# Editing a nanobody against phenylalanyl-tRNA synthetase

The target is the alpha subunit of a Flavobacteriaceae phenylalanyl-tRNA synthetase, or possibly one domain of it.

Target: MRKDIDIPEVTDVHIAIVREWNTEYEWFDWYAYVINERKLPIEMVMVVSKGSDGQRKTATMRHAFPVVGPRDSQKVELIQAEVLEFDNQFDLSFFCEGKLYDKSFRFPKGSVTEKTIGKLPLLEAKGAMAQ

Starting nanobody: QVQLQESGGGLVQPGGSLRLSCAASGRTSDIYSSSWFRQAPGKEREFVAVAFYDFGATFYADSVQGRFTVSRDDAKNTVYLQMNSLKPEDTAVYYCAIRLDSDDPDIEYYWGQGTQVTVSA

Computed backbone of the complex, before any changes:
Amino acid sequence: MRKDIDIPEVTDVHIAIVREWNTEYEWFDWYAYVINERKLPIEMVMVVSKGSDGQRKTATMRHAFPVVGPRDSQKVELIQAEVLEFDNQFDLSFFCEGKLYDKSFRFPKGSVTEKTIGKLPLLEAKGAMAQ
Amino acid sequence: QVQLQESGGGLVQPGGSLRLSCAASGRTSDIYSSSWFRQAPGKEREFVAVAFYDFGATFYADSVQGRFTVSRDDAKNTVYLQMNSLKPEDTAVYYCAIRLDSDDPDIEYYWGQGTQVTVSA
């Protein structure tokens, strides 16, 4: 199996969990975002999210976006606070310049808290970048 | 552990058509995507087409858009590539690939051994 040789490495496209102020309810919510730092649009963006604590699993959530523009971001889904206590995996697929990119991003359980978040590219709100 | 068997390659004249098949066996539950790639002599392997199992989505490289069609027969665990209006620059070894939808954090692609397509006058 030779996945790393035949699929280009993902650069300048990120998954982040972002802490956003909800002005209507006056509290913070957590959202997953795709952040496209590339100078070109990314196309057919597919995001599949899953959480696990080793015994229980969250529902698998699936999202598709036809385009995320150059140097732009896309809100993907609300992440309930209790889900951050799971290991979370986001599988991202997209095309840029006719090439398929594919990467699995991880947030270990407990790694995303208001004390561990920081500055994100292209967004005013703070969050954590997936590794 | 997925085994892929490609077939349908061969020699064809410019303007002709071929249909490639890729039959998957083994541990094939929860397929995320089925793809076709190709590698011409002296060149890197390049993307041709993908069929995602979610949303019925397909996507094609610009060089084959409108000429090639990817499709699936889920009952047979088989993906097809219909290649029409073939050109000499389509000459390559064609590989199918499957990515499983799994909880494993490492993305795994399973590759076939390839089938030769030769387009020459």
């Amino acid at each position: 199996m030779r996945k790393d040789i035949d699929i280009p490495e993902v650069t300048d496209v990120h998954i982040a969990i972002v802490r956003e102020w909800n002005t209507e309810y006056e509290w913070f919510d957590w959202y997953a975002y795709v952040i496209n730092e590339r100078k070109l649009p990314i196309e057919m963006v597919m995001v599949v999210s899953k959480g696990s604590d080793g015994q229980r699993k969250t529902a698998t959530m699936r999202h598709a976006f036809p385009v995320v523009g150059p140097r732009d971001s896309q809100k993907v889904e609300l992440i309930q606070a209790e889900v951050l206590e799971f290991d979370n995996q986001f599988d991202l697929s997209f095309f840029c310049e006719g090439k398929l990119y594919d990467k699995s991003f991880r947030f270990p359980k407990g790694s995303v808290t208001e004390k561990t978040i920081g500055k994100l590219p292209l967004l005013e709100a703070k969050g954590a970048m997936a590794q | 552990q997925v085994q892929l068997q490609e077939s349908g390659g061969g020699l064809v004249q410019p303007g002709g058509s071929l249909r490639l098949s890729c039959a998957a066996s083994g541990r094939t539950s929860d397929i995320y995507s089925s793809s076709w790639f190709r590698q011409a002599p002296g060149k890197e392997r390049e993307f041709v087409a993908v069929a995602f199992y979610d949303f019925g989505a397909t996507f094609y490289a610009d060089s084959v858009q409108g000429r090639f069609t990817v499709s699936r027969d889920d009952a047979k665990n088989t993906v097809y590539l219909q290649m029409n209006s073939l050109k000499p620059e389509d000459t390559a070894v064609y590989y199918c690939a499957i990515r499983l939808d799994s909880d494993d954090p490492d993305i795994e692609y399973y590759w076939g051994q390839g089938t030769q397509v030769t387009v020459s006058a």

The site lies mostly on strands, where the target's hydrophobic M46, V48 and F95 sit among its charged K50, R62, D91 and D102. Target loops add D6, I7, M44 and K57. Numbering is sequential along each chain, with no antibody scheme.

All structures and binding changes here are computed predictions, not observations. Each mutant is built from and compared with the template, the best design so far.

## Y32->Q, Y109->L, Y110->V

Following these edits, predicted binding is greatly reduced. In the template, the binder's Y32 and Y109 hydrogen bond to the target's S93 and D102, while its Y110 has no steady partner. The mutant has no reliable pose, and no single edit can be blamed.

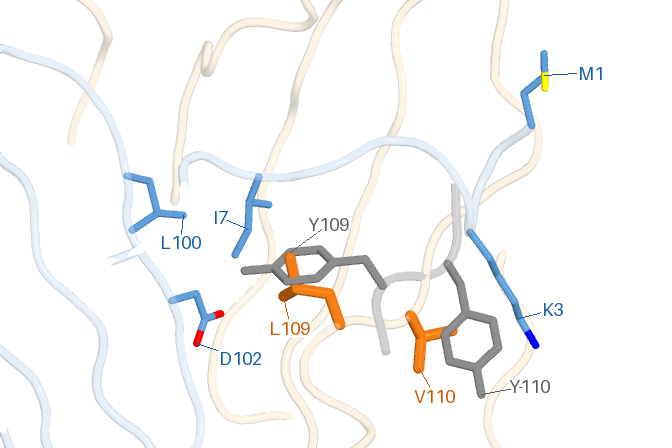
Y109->L and Y110->V near the target's I7, L100 and D102, with old side chains gray, new ones orange and target residues blue. Throughout, dashed lines are the polar contacts of just the one model drawn; the text counts only contacts that most of the models share.

## D54->N

For this CDR2 edit, the model expects binding to rise. Asparagine still touches the target's R62 but gives up aspartate's salt bridge. Elsewhere, the binder's F59 gains the target's M46, and its Y109 loses packing against the target's D102. Perhaps the salt bridge does not repay the cost of stripping water from a charge. N54 enters the template.

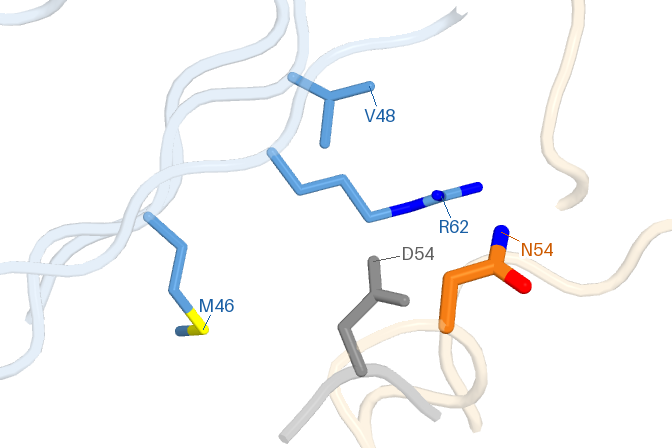
D54->N with the target's M46, V48 and R62.

## I107->V

The prediction for this CDR3 edit: no real difference. Valine, one carbon shorter, keeps the target's K103 and S104 but misses its D102. That contact appears dispensable, and the template stands.

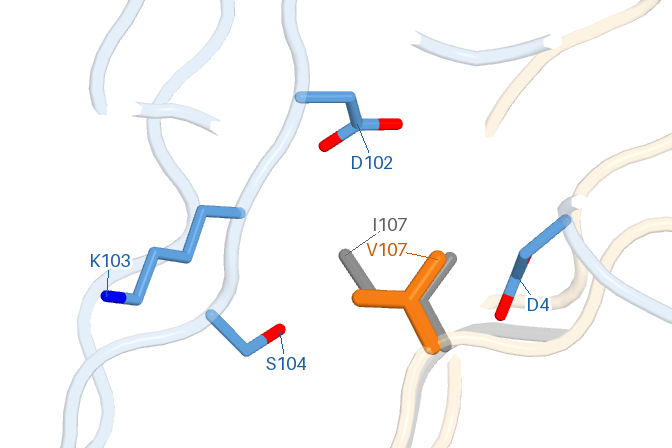
I107->V beside the target's D102, K103 and S104.

## F59->L

In the model, this CDR2 edit seems unfavorable to binding. Phenylalanine spans the target's M44, M46 and F95, whereas leucine misses M46. A broad ring probably covers this greasy patch better, and F59 stays.

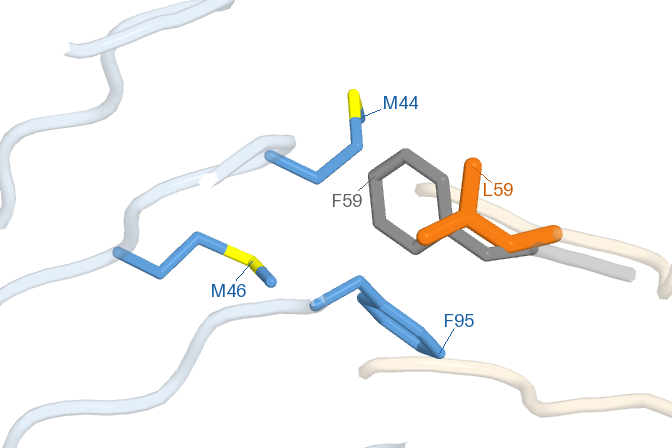
F59->L with the target's M44, M46 and F95.

## N54->D, S102->T, D104->S

The binder takes three edits, and what follows for predicted binding is impairment. D54 regains its salt bridge to the target's R62, and the new T102 and S104 add backbone hydrogen bonds with the target's K50 and Q89, respectively. However, the binder's F55 and F59 lose the target's V48 and M46. The drop fits the earlier preference for N54, though that edit is not isolated here. None is kept.

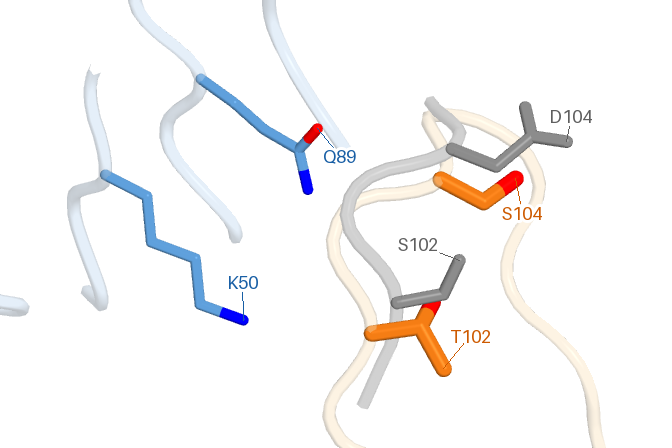
S102->T and D104->S with the target's K50 and Q89.

## F55->I, D103->E, I107->V

With these edits, modelled binding falls sharply, and no dependable pose emerges. The template's F55 covers the target's M46, V48, R62 and A64, and its D103 pairs with the target's K50 and K57. Since V107 alone is neutral, suspicion falls on the lost ring or the longer acid. The template is unchanged.

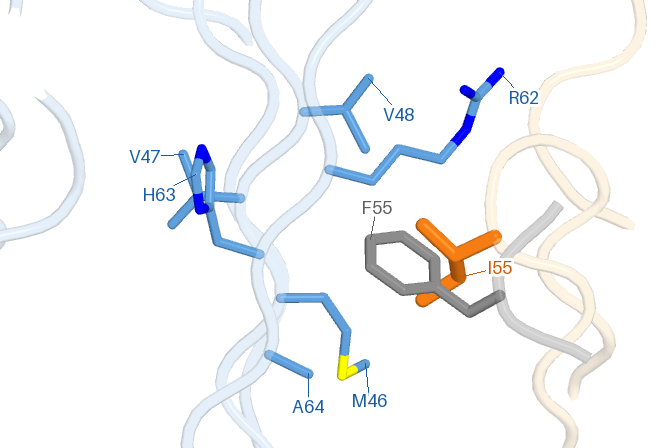
F55->I among the target's M46, V48, R62 and A64.

## F52->L, F59->H, D103->L

Here the model expects binding to fall steeply, and it cannot place the mutant with confidence. The edits replace both the F52 and F59 rings over the target's M46 and remove the charge facing its K50 and K57. Any of these could matter, and all are dropped.

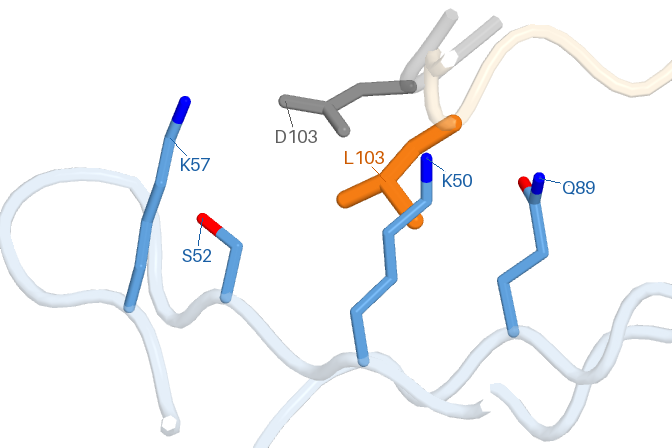
D103->L near the target's K50 and K57.

## Y109->V

The computed call on this CDR3 edit: far worse, with no trustworthy pose. Tyrosine rests against the target's I7 and hydrogen bonds to its D102. Valine is short and has no side-chain donor, so it probably cannot fill both roles. Y109 stays.

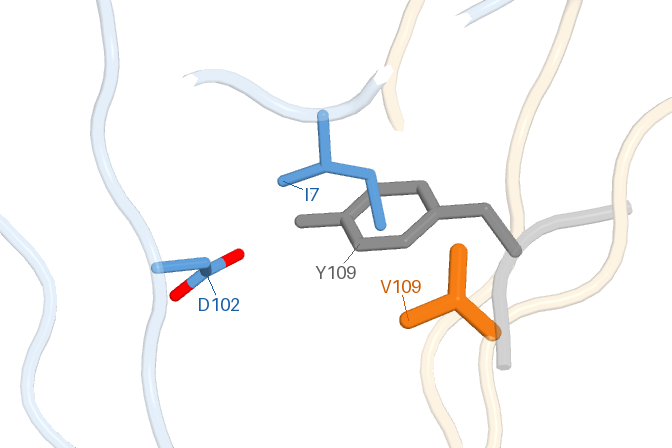
Y109->V with the target's I7 and D102.

## F52->M

This CDR2 edit appears highly unfavorable to predicted binding. The template's ring lies against the target's M46 and S93, while the mutant finds no convincing pose. Methionine is also hydrophobic, which suggests that the flat, rigid shape matters. F52 remains.

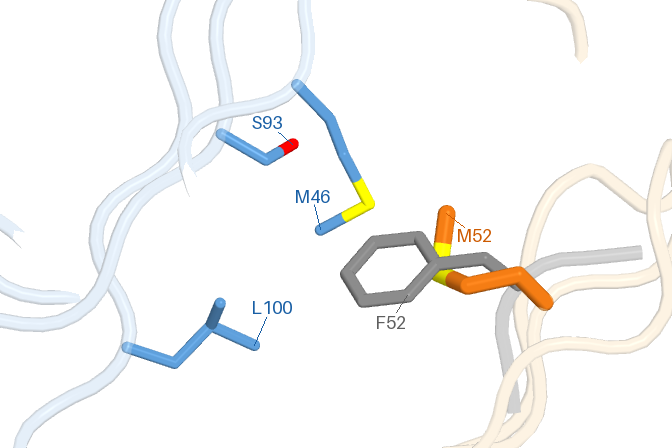
F52->M, laid onto the earlier design's pose, with the target's M46, S93 and L100.

## S33->F

This CDR1 edit brings a large enhancement in predicted binding. Serine has no lasting target contact, but phenylalanine reaches the target's I7, L100 and D102. The binder's Y32 and Y109 also gain packing, while its R99 loses some. The ring likely buries hydrophobic surface that serine leaves uncovered. F33 joins the template.

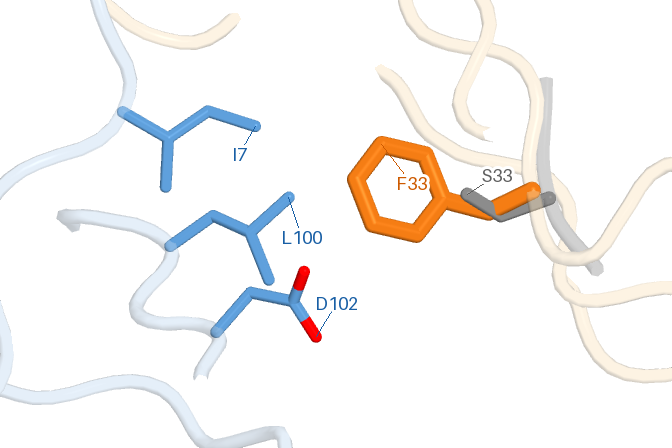
S33->F with the target's I7, L100 and D102.

## F33->Y, F59->G, R99->L

After these edits, predicted binding is much reduced and the pose is uncertain. They add a hydroxyl to the ring beside the target's I7 and L100, delete the ring over its M44 and F95, and remove the salt bridges to its D91 and D102. Their effects cannot be separated, and the template holds.

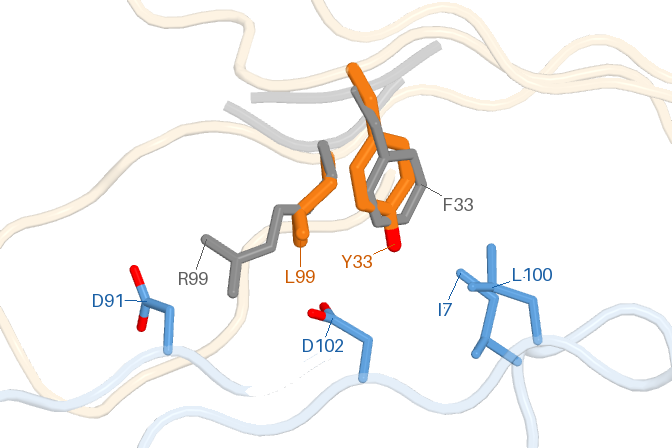
F33->Y and R99->L, laid onto the earlier design's pose, with the target's I7, D91, L100 and D102.

## D104->T

For this CDR3 edit, the model expects binding to hold. Aspartate only grazes the target's Q89, and threonine just brushes the target's Q89 and S104. So marginal a side chain probably contributes little, and the edit is not adopted.

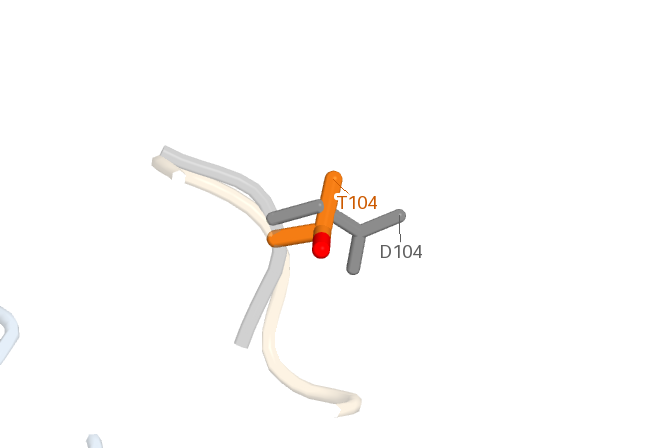
D104->T, with no target residue close enough to be drawn.

## F52->Y

The predicted verdict: much worse. Tyrosine keeps the target's M46 and hydrogen bonds to its S93, but loses phenylalanine's packing against S93 and L100. The binder's W111 also loses the target's D6. The hydroxyl may shift the ring from a snug seat, costing more than the new bond returns. F52 is retained.

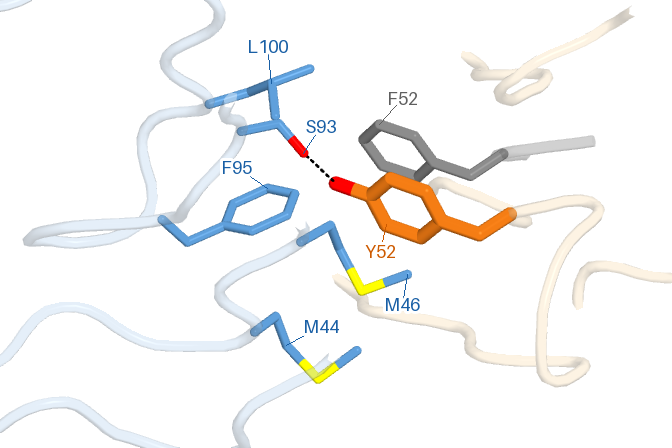
F52->Y among the target's M46, S93, F95 and L100.

## D103->Q

Placed in the template, this edit seems inconsequential for predicted binding. Salt bridges to the target's K50 and K57 give way to a contact with K50 and a backbone hydrogen bond with its R106. Either these compensate or the charge pairs are worth little. D103 stays.

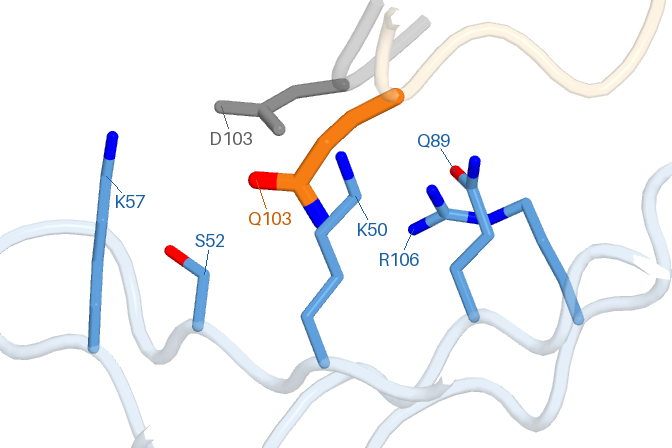
D103->Q near the target's K50, K57 and R106.

## V50->I, F59->Y, P105->V

These edits together have no net effect on modelled binding. I50 adds the target's L100, Y59 trades the target's M46 for a hydrogen bond to its E43, and V105 adds the target's Q89 and S104. Meanwhile, the binder's F33 loses the target's I7 and D102. Gains and losses may cancel, and nothing carries forward.

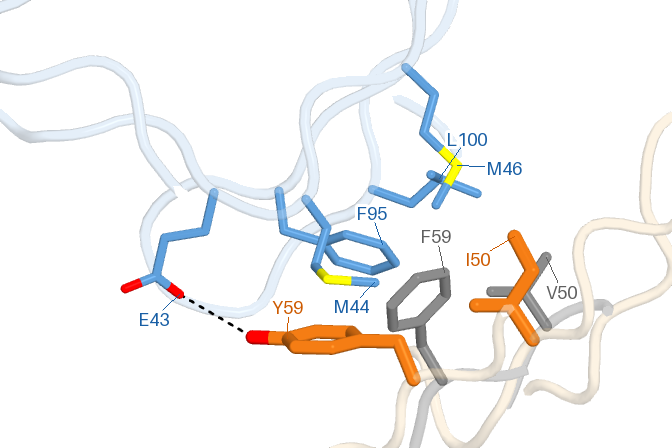
F59->Y and V50->I with the target's E43, M44, F95 and L100.

## N54->G, D104->T, I107->V

Following these edits, predicted binding is enhanced. G54 gives up asparagine's backbone hydrogen bond with the target's R62 and hardly meets it. T104 gains a backbone hydrogen bond with the target's Q89, and V107 keeps only the target's S104. The contacts do not clearly explain the gain. T104 and V107 are each neutral alone, which hints at glycine's backbone freedom, but G54 is never tested alone. All three enter the template.

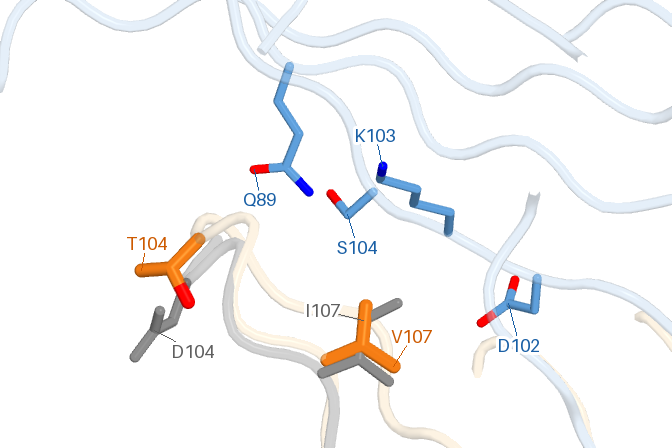
I107->V and D104->T with the target's Q89, D102, K103 and S104.

## G54->Q, F55->Q, Y109->W

For this trio, the model expects binding to drop a long way. Q54 lies against the target's R62, and W109 preserves tyrosine's contacts with the target's I7 and D102. Q55 keeps the target's M46 but loses its V48, R62, H63 and A64, and the binder's F33, F37 and W111 each shed a contact. Losing the F55 ring is a plausible cause, though not an isolated one. The template is unchanged.

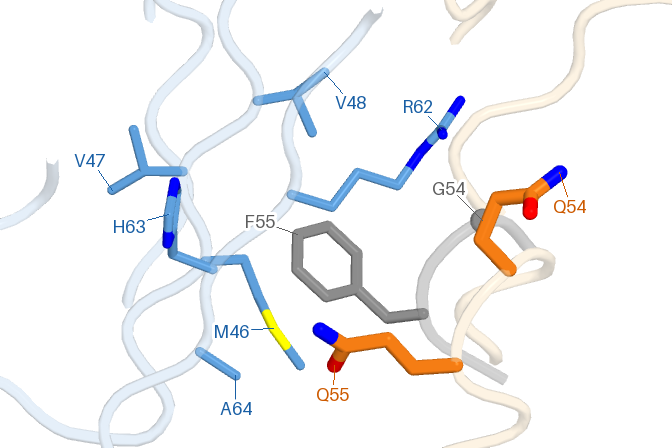
F55->Q and G54->Q with the target's M46, V48, R62, H63 and A64.

## The final design

The best design carries S33->F, D54->G, D104->T and I107->V. It is predicted to bind far better than the start, with a confidently modelled interface.

Final nanobody: QVQLQESGGGLVQPGGSLRLSCAASGRTSDIYFSSWFRQAPGKEREFVAVAFYGFGATFYADSVQGRFTVSRDDAKNTVYLQMNSLKPEDTAVYYCAIRLDSDTPDVEYYWGQGTQVTVSA

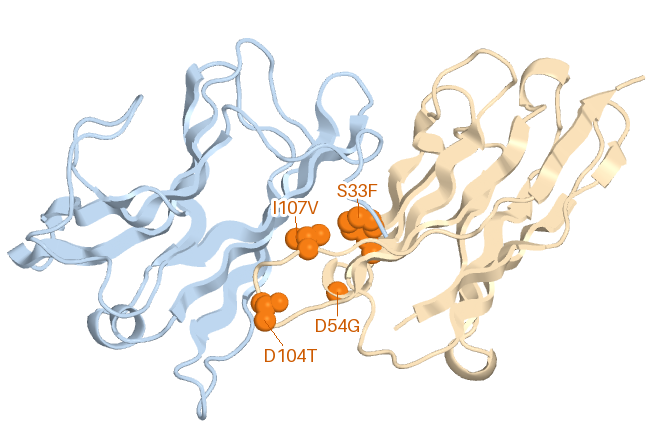
The whole final complex, with the target pale blue, the binder pale orange and side chains that differ from the start as orange spheres.

## What this target wants

The predictions favor aromatic rings over the target's hydrophobic patches. Single edits support the binder's F33 against the target's I7 and L100, its F52 against M46 and S93, and its F59 across M44, M46 and F95. Binder position 109 appears to need a large ring with a donor for the target's D102, as tyrosine provides. The binder's Y32 and F55 also look worth keeping, though they are only changed alongside other residues.

Charge is less uniformly rewarded. The final design retains salt bridges from its R99 to the target's D91 and D102, and from its R45 to the target's D6, but neither is tested alone. Binder position 54 does best small and uncharged, 103 accepts glutamine, and 104 and 107 tolerate modest swaps.

The predictions argue against replacing interface rings with non-aromatic side chains, adding a hydroxyl at binder position 52, or assuming that an extra hydrogen bond or salt bridge will help.